Interviewer: The target is a PTS sugar transporter subunit IIA, with the sequence MPFLDKNLVALGVEVESPEEAIVCVGNLLLKEGYVNRNYIKAMVNSYDKNGAYFVIAPKIAIPHARPEDGAKRSAISLAVLKKPIEFGHSKNDPVKLVFGLAASTSKEHLGMIQQISKLLMKKENIEKISQAKDYSDIKKLKEGLE

The starting binder is MRSDKIRKIAREVRRLAREYGVDLSNPDNEIIYNAIANHAAEDLLERGELAPDEIEEAIEEFLRQ

Computed backbone of the complex, before any changes:
């Protein structure tokens, strides 16, 4: 399953709303064929309807929808926001890192988040990703280049 | 009181942690622990056992324990 390949990462992303950030990571997945347009709509609708519960840790949001909403193949995308944005979470705002998650089956969902967790278990990696200047900074962290 | 919702989340968290082999007592697993709680609450939401405006609060109350 692709995890933050070059075409799935956007750095210095300027958005005016949480919905735009969700659309950004959804479009990364759409352009590469991992989701259809309905999946992006479903992610935004989930935010509008259910709120910011997917902001699971300080600075970190993992927007997603259900596989049947249009996840064709499993992948994870990342938008690193230029300025942190308030998603409306009571505890973990503002958000700096937005991981778009497409799981083609419900069984894969937590396993994909385990990959995100491995990357972010080192506290310094959150800061390094937040300050990334180009994809090579992300690639080094992804591949465990020390 | 939301203790019934918290107990339901706790039961689903234990089931999911067993299924995915996650050690809930390991402090280094904070992100995956939070994700399991989110998934458990999503399951309740889909079954109509949580309302859309209750899900974040229920997760956060569970995590505060």
């Amino acid at each position: 399953m692709p995890f933050l390949d070059k075409n799935l990462v956007a750095l210095g992303v300027e958005v005016e709303s949480p919905e735009e950030a969700i659309v950004c990571v959804g479009n990364l997945l759409l352009k590469e064929g991992y989701v259809n347009r309905n999946y992006i709509k479903a992610m935004v609708n989930s935010y509008d309807k259910n709120g910011a519960y997917f902001v699971i840790a300080p600075k970190i949001a993992i927007p997603h929808a259900r596989p049947e909403d249009g996840a064709k193949r499993s992948a994870i995308s990342l938008a690193v926001l230029k300025k942190p944005i308030e998603f409306g979470h009571s505890k973990n705002d503002p958000v700096k890192l937005v991981f778009g998650l497409a799981a083609s089956t419900s069984k894969e969902h937590l396993g994909m988040i385990q990959q995100i967790s491995k990357l972010l278990m080192k506290k310094e990696n959150i800061e390094k990703i937040s300050q990334a200047k180009d994809y090579s900074d992300i690639k080094k962290l992804k591949e465990g280049l020390e | 009181m939301r203790s019934d919702k918290i107990r339901k989340i706790a039961r689903e968290v234990r089931r999911l942690a067993r299924e995915y082999g996650v050690d809930l007592s390991n402090p280094d697993n904070e992100i995956i622990y939070n994700a399991i709680a989110n998934h458990a609450a999503e399951d309740l939401l889909e079954r109509g056992e949580l309302a859309p405006d209750e899900i974040e609060e229920a997760i956060e109350e569970f995590l505060r324990q």

Designer: The structures are computed rather than measured, as is every verdict on whether a mutation helps binding, harms it or leaves it alone.

Interviewer: What happens with I32M and N38V, in the binder's second helix?

Designer: The pair is predicted to bind better and becomes the working design. Methionine keeps isoleucine's contacts with target I113 and Q114 and also reaches L110 and S117. N38 only grazes the target, whereas valine rests against its Y53. Both plausibly improve the nonpolar fit, though their contributions can't be separated.

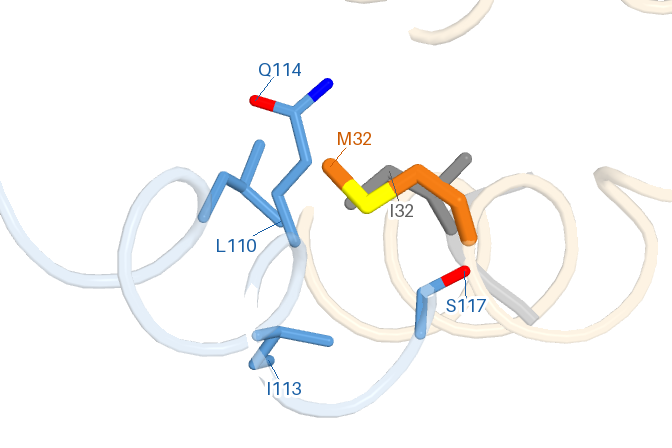
I32M beside target L110, I113, Q114 and S117, with the old side chain gray, the new one orange and target residues blue. Dashes in these pictures mark polar contacts in a single prediction; the text follows the consensus of the predictions, so the two can differ.

Interviewer: And adding I36M and R64A?

Designer: That is a predicted gain, so both are carried forward. Position 36, in the second helix, touches target L110 before and after, and position 64, in the third, has no lasting target contact either way. Binder M32 even loses its contact with S117, so the contacts don't explain the improvement.

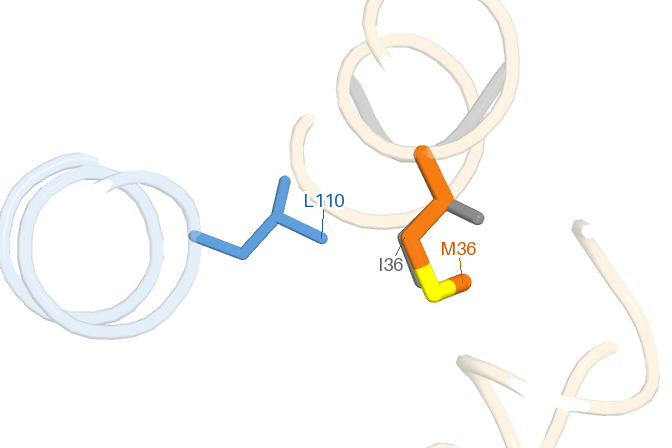
I36M next to target L110.

Interviewer: How do D28W and E56S fare?

Designer: They rank far worse, and the working design stays. Tryptophan, in the binder's loop, settles against target M121, which aspartate only brushes. But E56, in the third helix, lies against target Y53 and H89 and hydrogen-bonds to S90. Serine seems too short for that job, and the neighbouring binder E60 loses hold of H89 too.

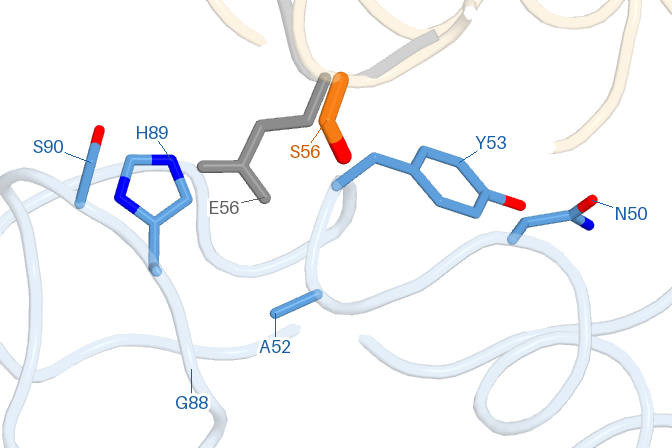
E56S with target N50, A52, Y53, G88, H89 and S90.

Interviewer: What about L16F with H39L?

Designer: Predicted binding is about the same, so neither is kept. Position 16, in the first helix, meets target L110 with either side chain. At 39, in the second helix, leucine also keeps contact with L110, and trades histidine's hydrogen bond to target H109 for nonpolar contact. That bond appears replaceable.

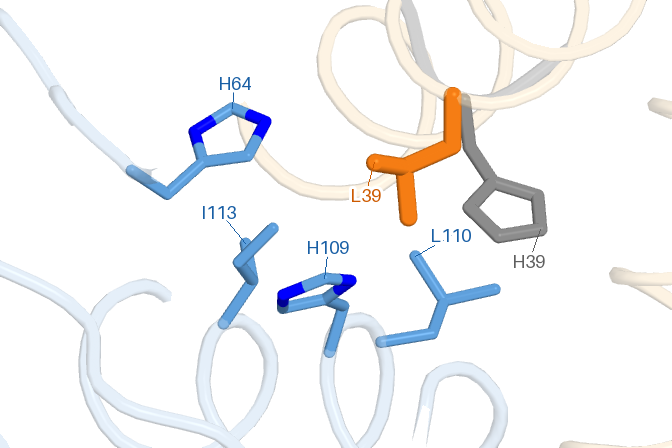
H39L among target H64, H109, L110 and I113.

Interviewer: Suppose H39L comes with E42D instead.

Designer: That is predicted to weaken binding and is dropped. L39 behaves as before, which casts suspicion on position 42, further along the same helix. Glutamate there hydrogen-bonds to target Y53 and H64 and lies against both. Aspartate, one carbon shorter, keeps the bonds but loses the close fit against H64. A salt bridge from binder E30 to target K123 also disappears.

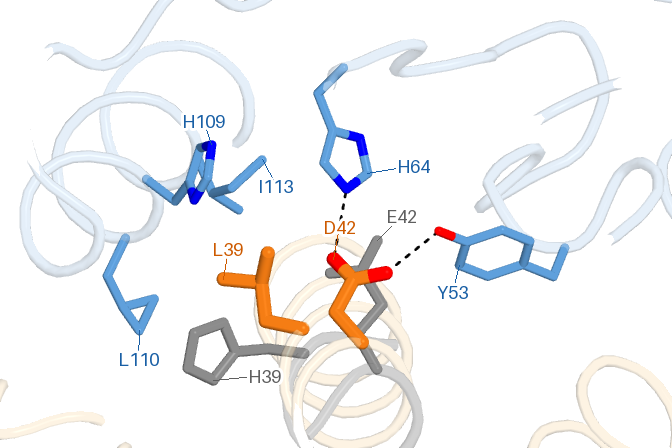
E42D and H39L with target Y53, H64, H109, L110 and I113.

Interviewer: And L16F with Y20H, both in the first helix?

Designer: They rank about level with the working design, which stands. Both positions still touch target L110, and H20 adds a backbone hydrogen bond with target Q114. This edge of the interface seems to accept different bulky side chains.

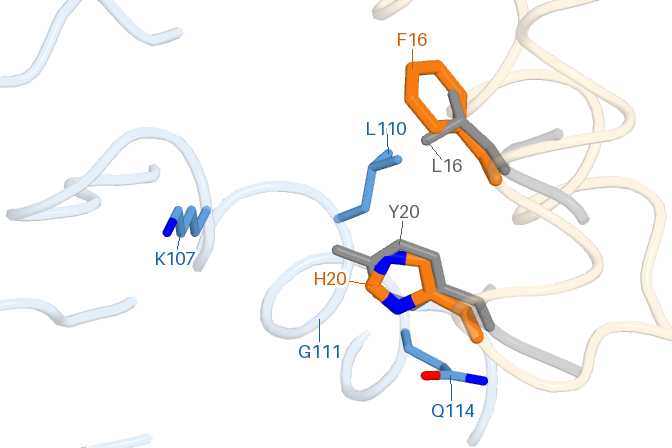
Y20H and L16F near target K107, L110, G111 and Q114.

Interviewer: What does Y20H do alongside E42D?

Designer: The result is a predicted loss, and it is set aside. H20 stays on target L110, while D42 again keeps its hydrogen bonds but fits less closely against target H64. A new salt bridge from binder E46 to target R66 doesn't rescue it. E42D has now ranked worse with two partners that are tolerated elsewhere, suggesting that glutamate's length matters.

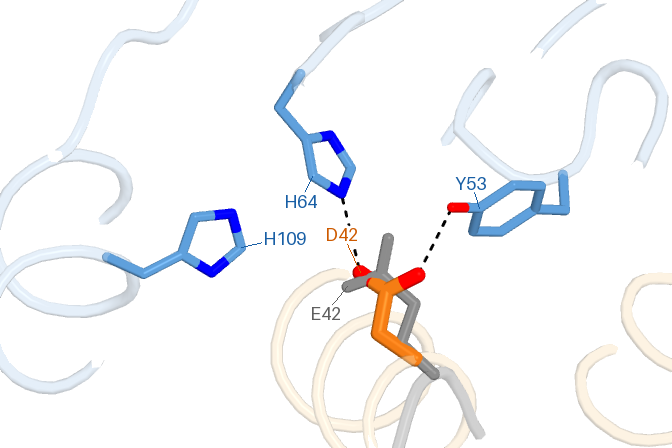
E42D beside target Y53, H64 and H109.

Interviewer: How about E30M and E42F, in the second helix?

Designer: They are predicted to bind far worse and are discarded. Methionine gives up the salt bridge to target K123, and phenylalanine can't make glutamate's hydrogen bonds. The binder adopts a different pose, with F42 against target S117, L120 and M121. Losing those polar links may remove what sets its orientation.

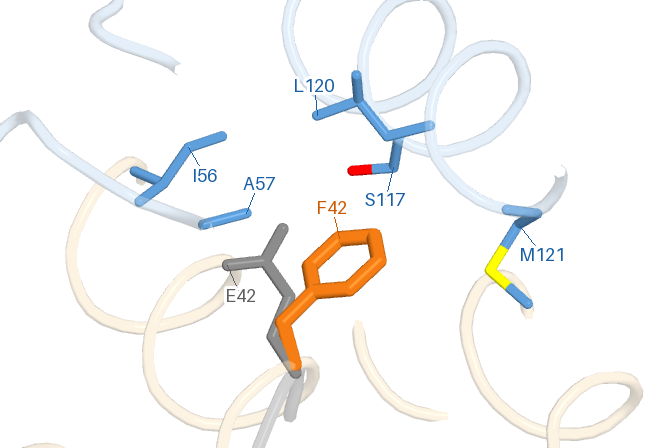
E42F with target I56, A57, S117, L120 and M121, the old binder overlaid on the new pose.

Interviewer: What comes of D28Y and I59M?

Designer: A large predicted loss, so the working design holds. Tyrosine lies against target M121, and position 59, in the third helix, still meets target Y53. Elsewhere, binder E30 loses its salt bridge and M32 leaves target L110. Both designs with an aromatic at 28 fare badly, so bulk may disturb this loop, but each carries another mutation.

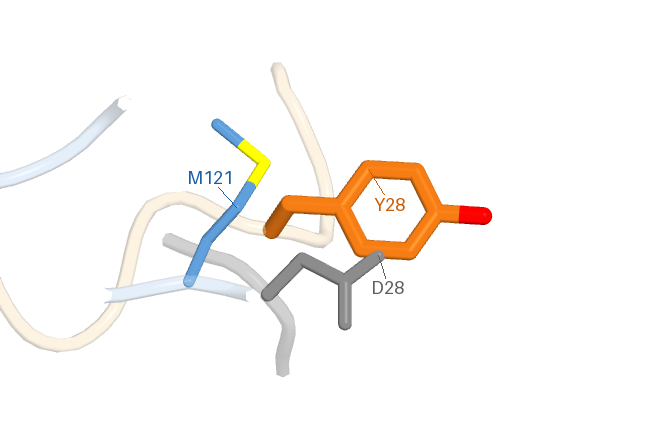
D28Y next to target M121.

Interviewer: And Y20F with N34L?

Designer: These are predicted to diminish binding and aren't kept. F20 touches target L110 just as tyrosine does. N34, in the second helix, hydrogen-bonds to the backbone of target I56. Leucine touches I56 and A57 but can't make that bond, which may be the cost. Binder I31 also loses contact with target L120.

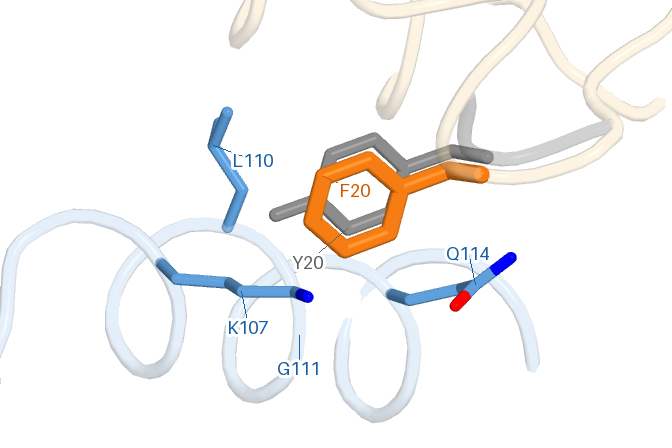
Y20F near target K107, L110, G111 and Q114.

Interviewer: What if M32S accompanies E42F?

Designer: That ranks far worse and is dropped. Serine hydrogen-bonds to target Q114 but gives up methionine's nonpolar contact with L110. F42 touches target Y53, H64 and R66 without glutamate's hydrogen bonds, and the pose shifts. Contact alone seems insufficient at 42, though the smaller residue at 32 may share the blame.

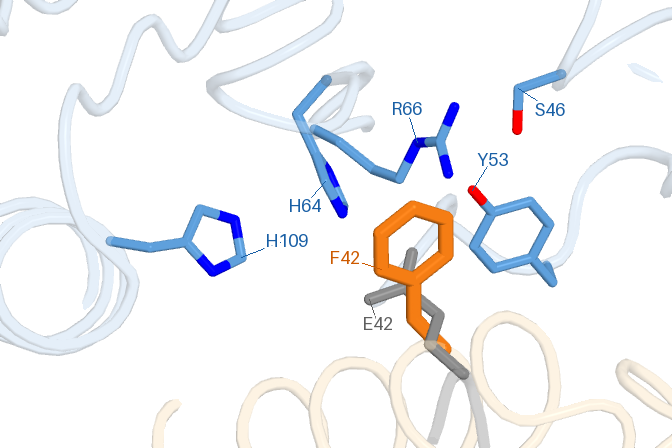
E42F among target S46, Y53, H64, R66 and H109.

Interviewer: What about E42I and E60P?

Designer: Predicted binding is far weaker, and the working design remains. No reliable placement emerges, so the new contacts can't be described. Isoleucine can't supply E42's hydrogen bonds, and proline can't supply E60's to target H89. Proline may also disrupt the binder's third helix.

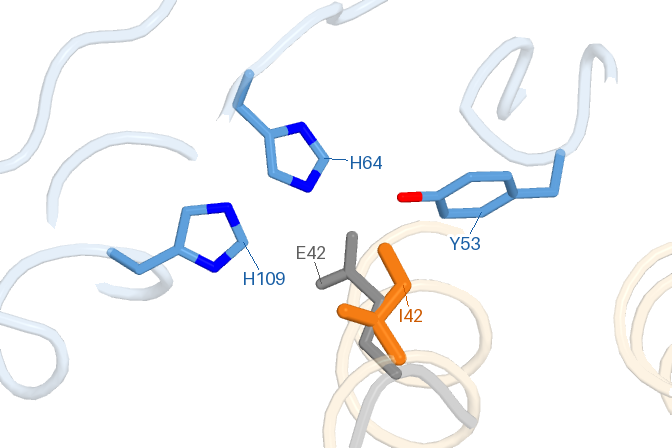
E42I with target Y53, H64 and H109, the variant overlaid on the earlier design's pose.

Interviewer: How do E46M and E60Q compare?

Designer: They leave predicted binding essentially unchanged and aren't adopted. Methionine, in the second helix, leans on target R66, which glutamate only skims. Q60 retains the hydrogen bond to target H89, though with less surrounding contact, suggesting that position 60 can manage without a negative charge.

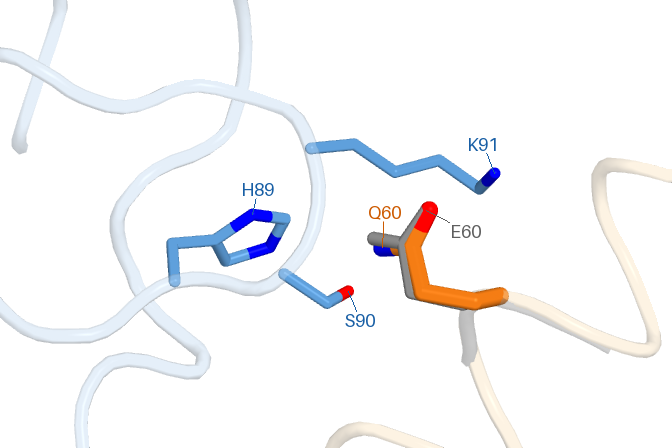
E60Q beside target H89, S90 and K91.

Interviewer: And M32Q with E56Y?

Designer: They are predicted to weaken binding sharply, so neither stays. Glutamine touches target Q114 and S117 but leaves L110, as serine does. Y56 preserves glutamate's contacts, including the hydrogen bonds to target S90, and adds A52. Poorer nonpolar cover at 32 or crowding by the ring could be responsible, but the contacts don't settle it.

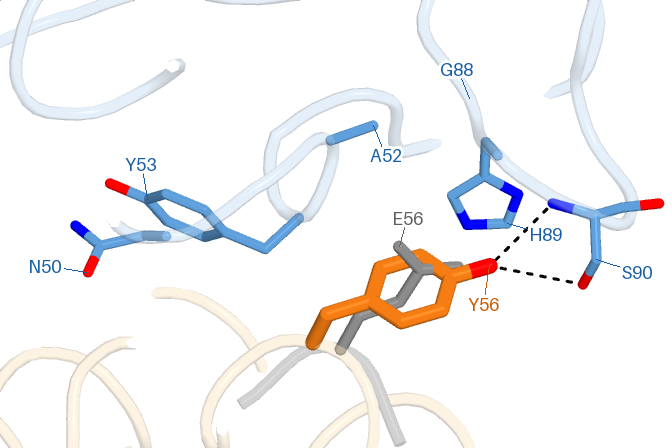
E56Y with target N50, A52, Y53, G88, H89 and S90.

Interviewer: What happens with I31F and E42K?

Designer: The pair ranks worse and is set aside. At 31, in the second helix, phenylalanine keeps isoleucine's contacts with target S117 and L120 and reaches a hydrophobic patch including I56, I62 and I116. Lysine reverses the charge at 42 and loses the hydrogen bonds to target Y53 and H64, while binder E56 and I59 slip off Y53. That may mask any benefit from F31.

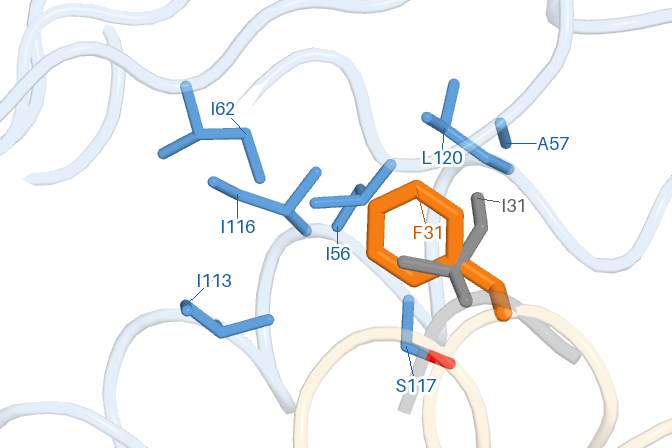
I31F among target I56, A57, I62, I113, I116, S117 and L120.

Interviewer: How about M36F and E46P?

Designer: They are predicted to bind worse and aren't carried forward. F36 touches target L110 as methionine does, while P46 has no lasting target contact. Binder E42 loses its hold on target Y53, and binder R47 comes near the like-charged target R66. Proline may distort the second helix, though the bulkier F36 could contribute.

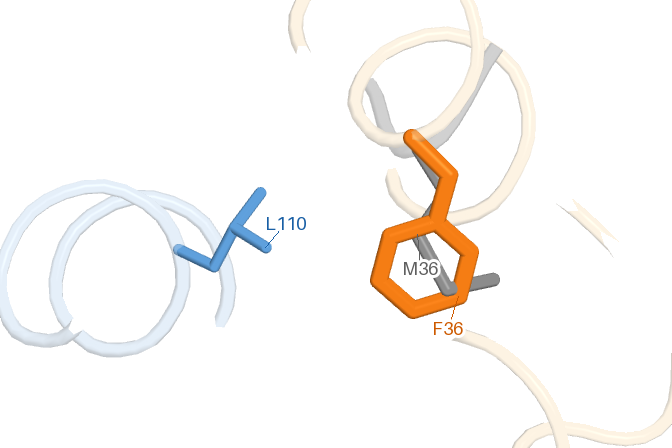
M36F next to target L110.

Interviewer: And Y20H with N26D?

Designer: There is no appreciable predicted change, so the working design stands. H20 keeps contact with target L110 and makes the backbone hydrogen bond with Q114. Position 26, in the binder's loop, doesn't engage the target steadily with either side chain.

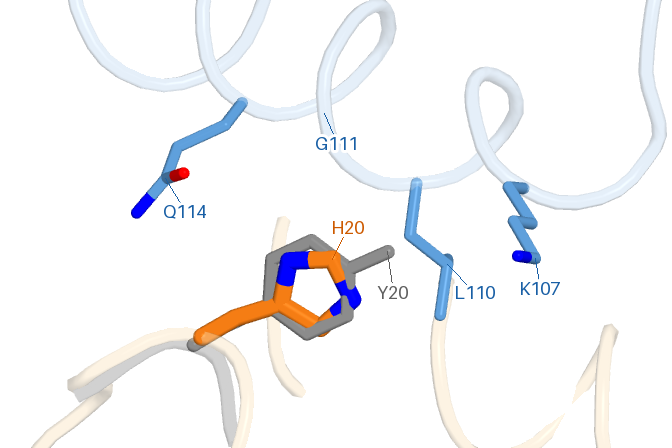
Y20H near target K107, L110, G111 and Q114.

Interviewer: Which design comes out best overall?

Designer: The one carrying I32M, I36M, N38V and R64A. It is predicted to bind better than the start, with a confidently modelled interface. Its sequence is MRSDKIRKIAREVRRLAREYGVDLSNPDNEIMYNAMAVHAAEDLLERGELAPDEIEEAIEEFLAQ

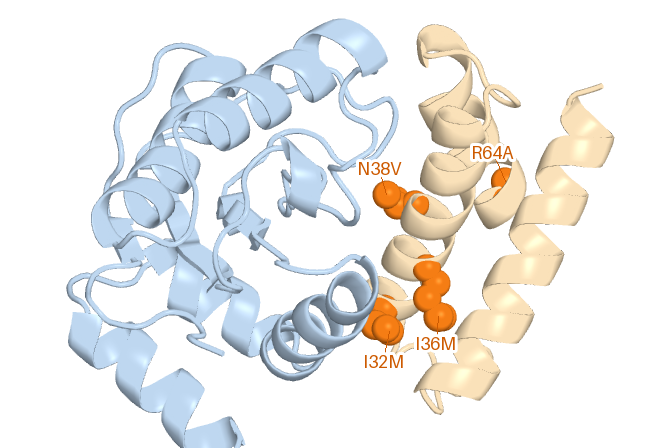
The whole final complex, with the target pale blue, the binder pale orange and side chains that differ from the start as orange spheres.

Interviewer: So what does this target want from a binder?

Designer: The predictions favor nonpolar cover for the target helix running from L110 to L120, supplied by binder I31, M32, A35 and M36. Binder V38, I55 and I59 do the same for target Y53.

They also favor polar side chains with the right reach. The clearest case is glutamate at 42, bonding to target Y53 and H64, since every design replacing it ranks worse. With less certainty, they favor keeping binder N34 for the backbone of target I56, E56 for target S90 and E30 for target K123, plus glutamate or glutamine at 60 for target H89. Binder positions 16, 20 and 39 tolerate other sizeable side chains against target L110.

On the evidence of paired mutations, the predictions argue against polar residues at 32, aromatics at 28 and prolines in the binding helices. Extra contact with the target is not enough by itself, especially when the bonds at 42 are lost.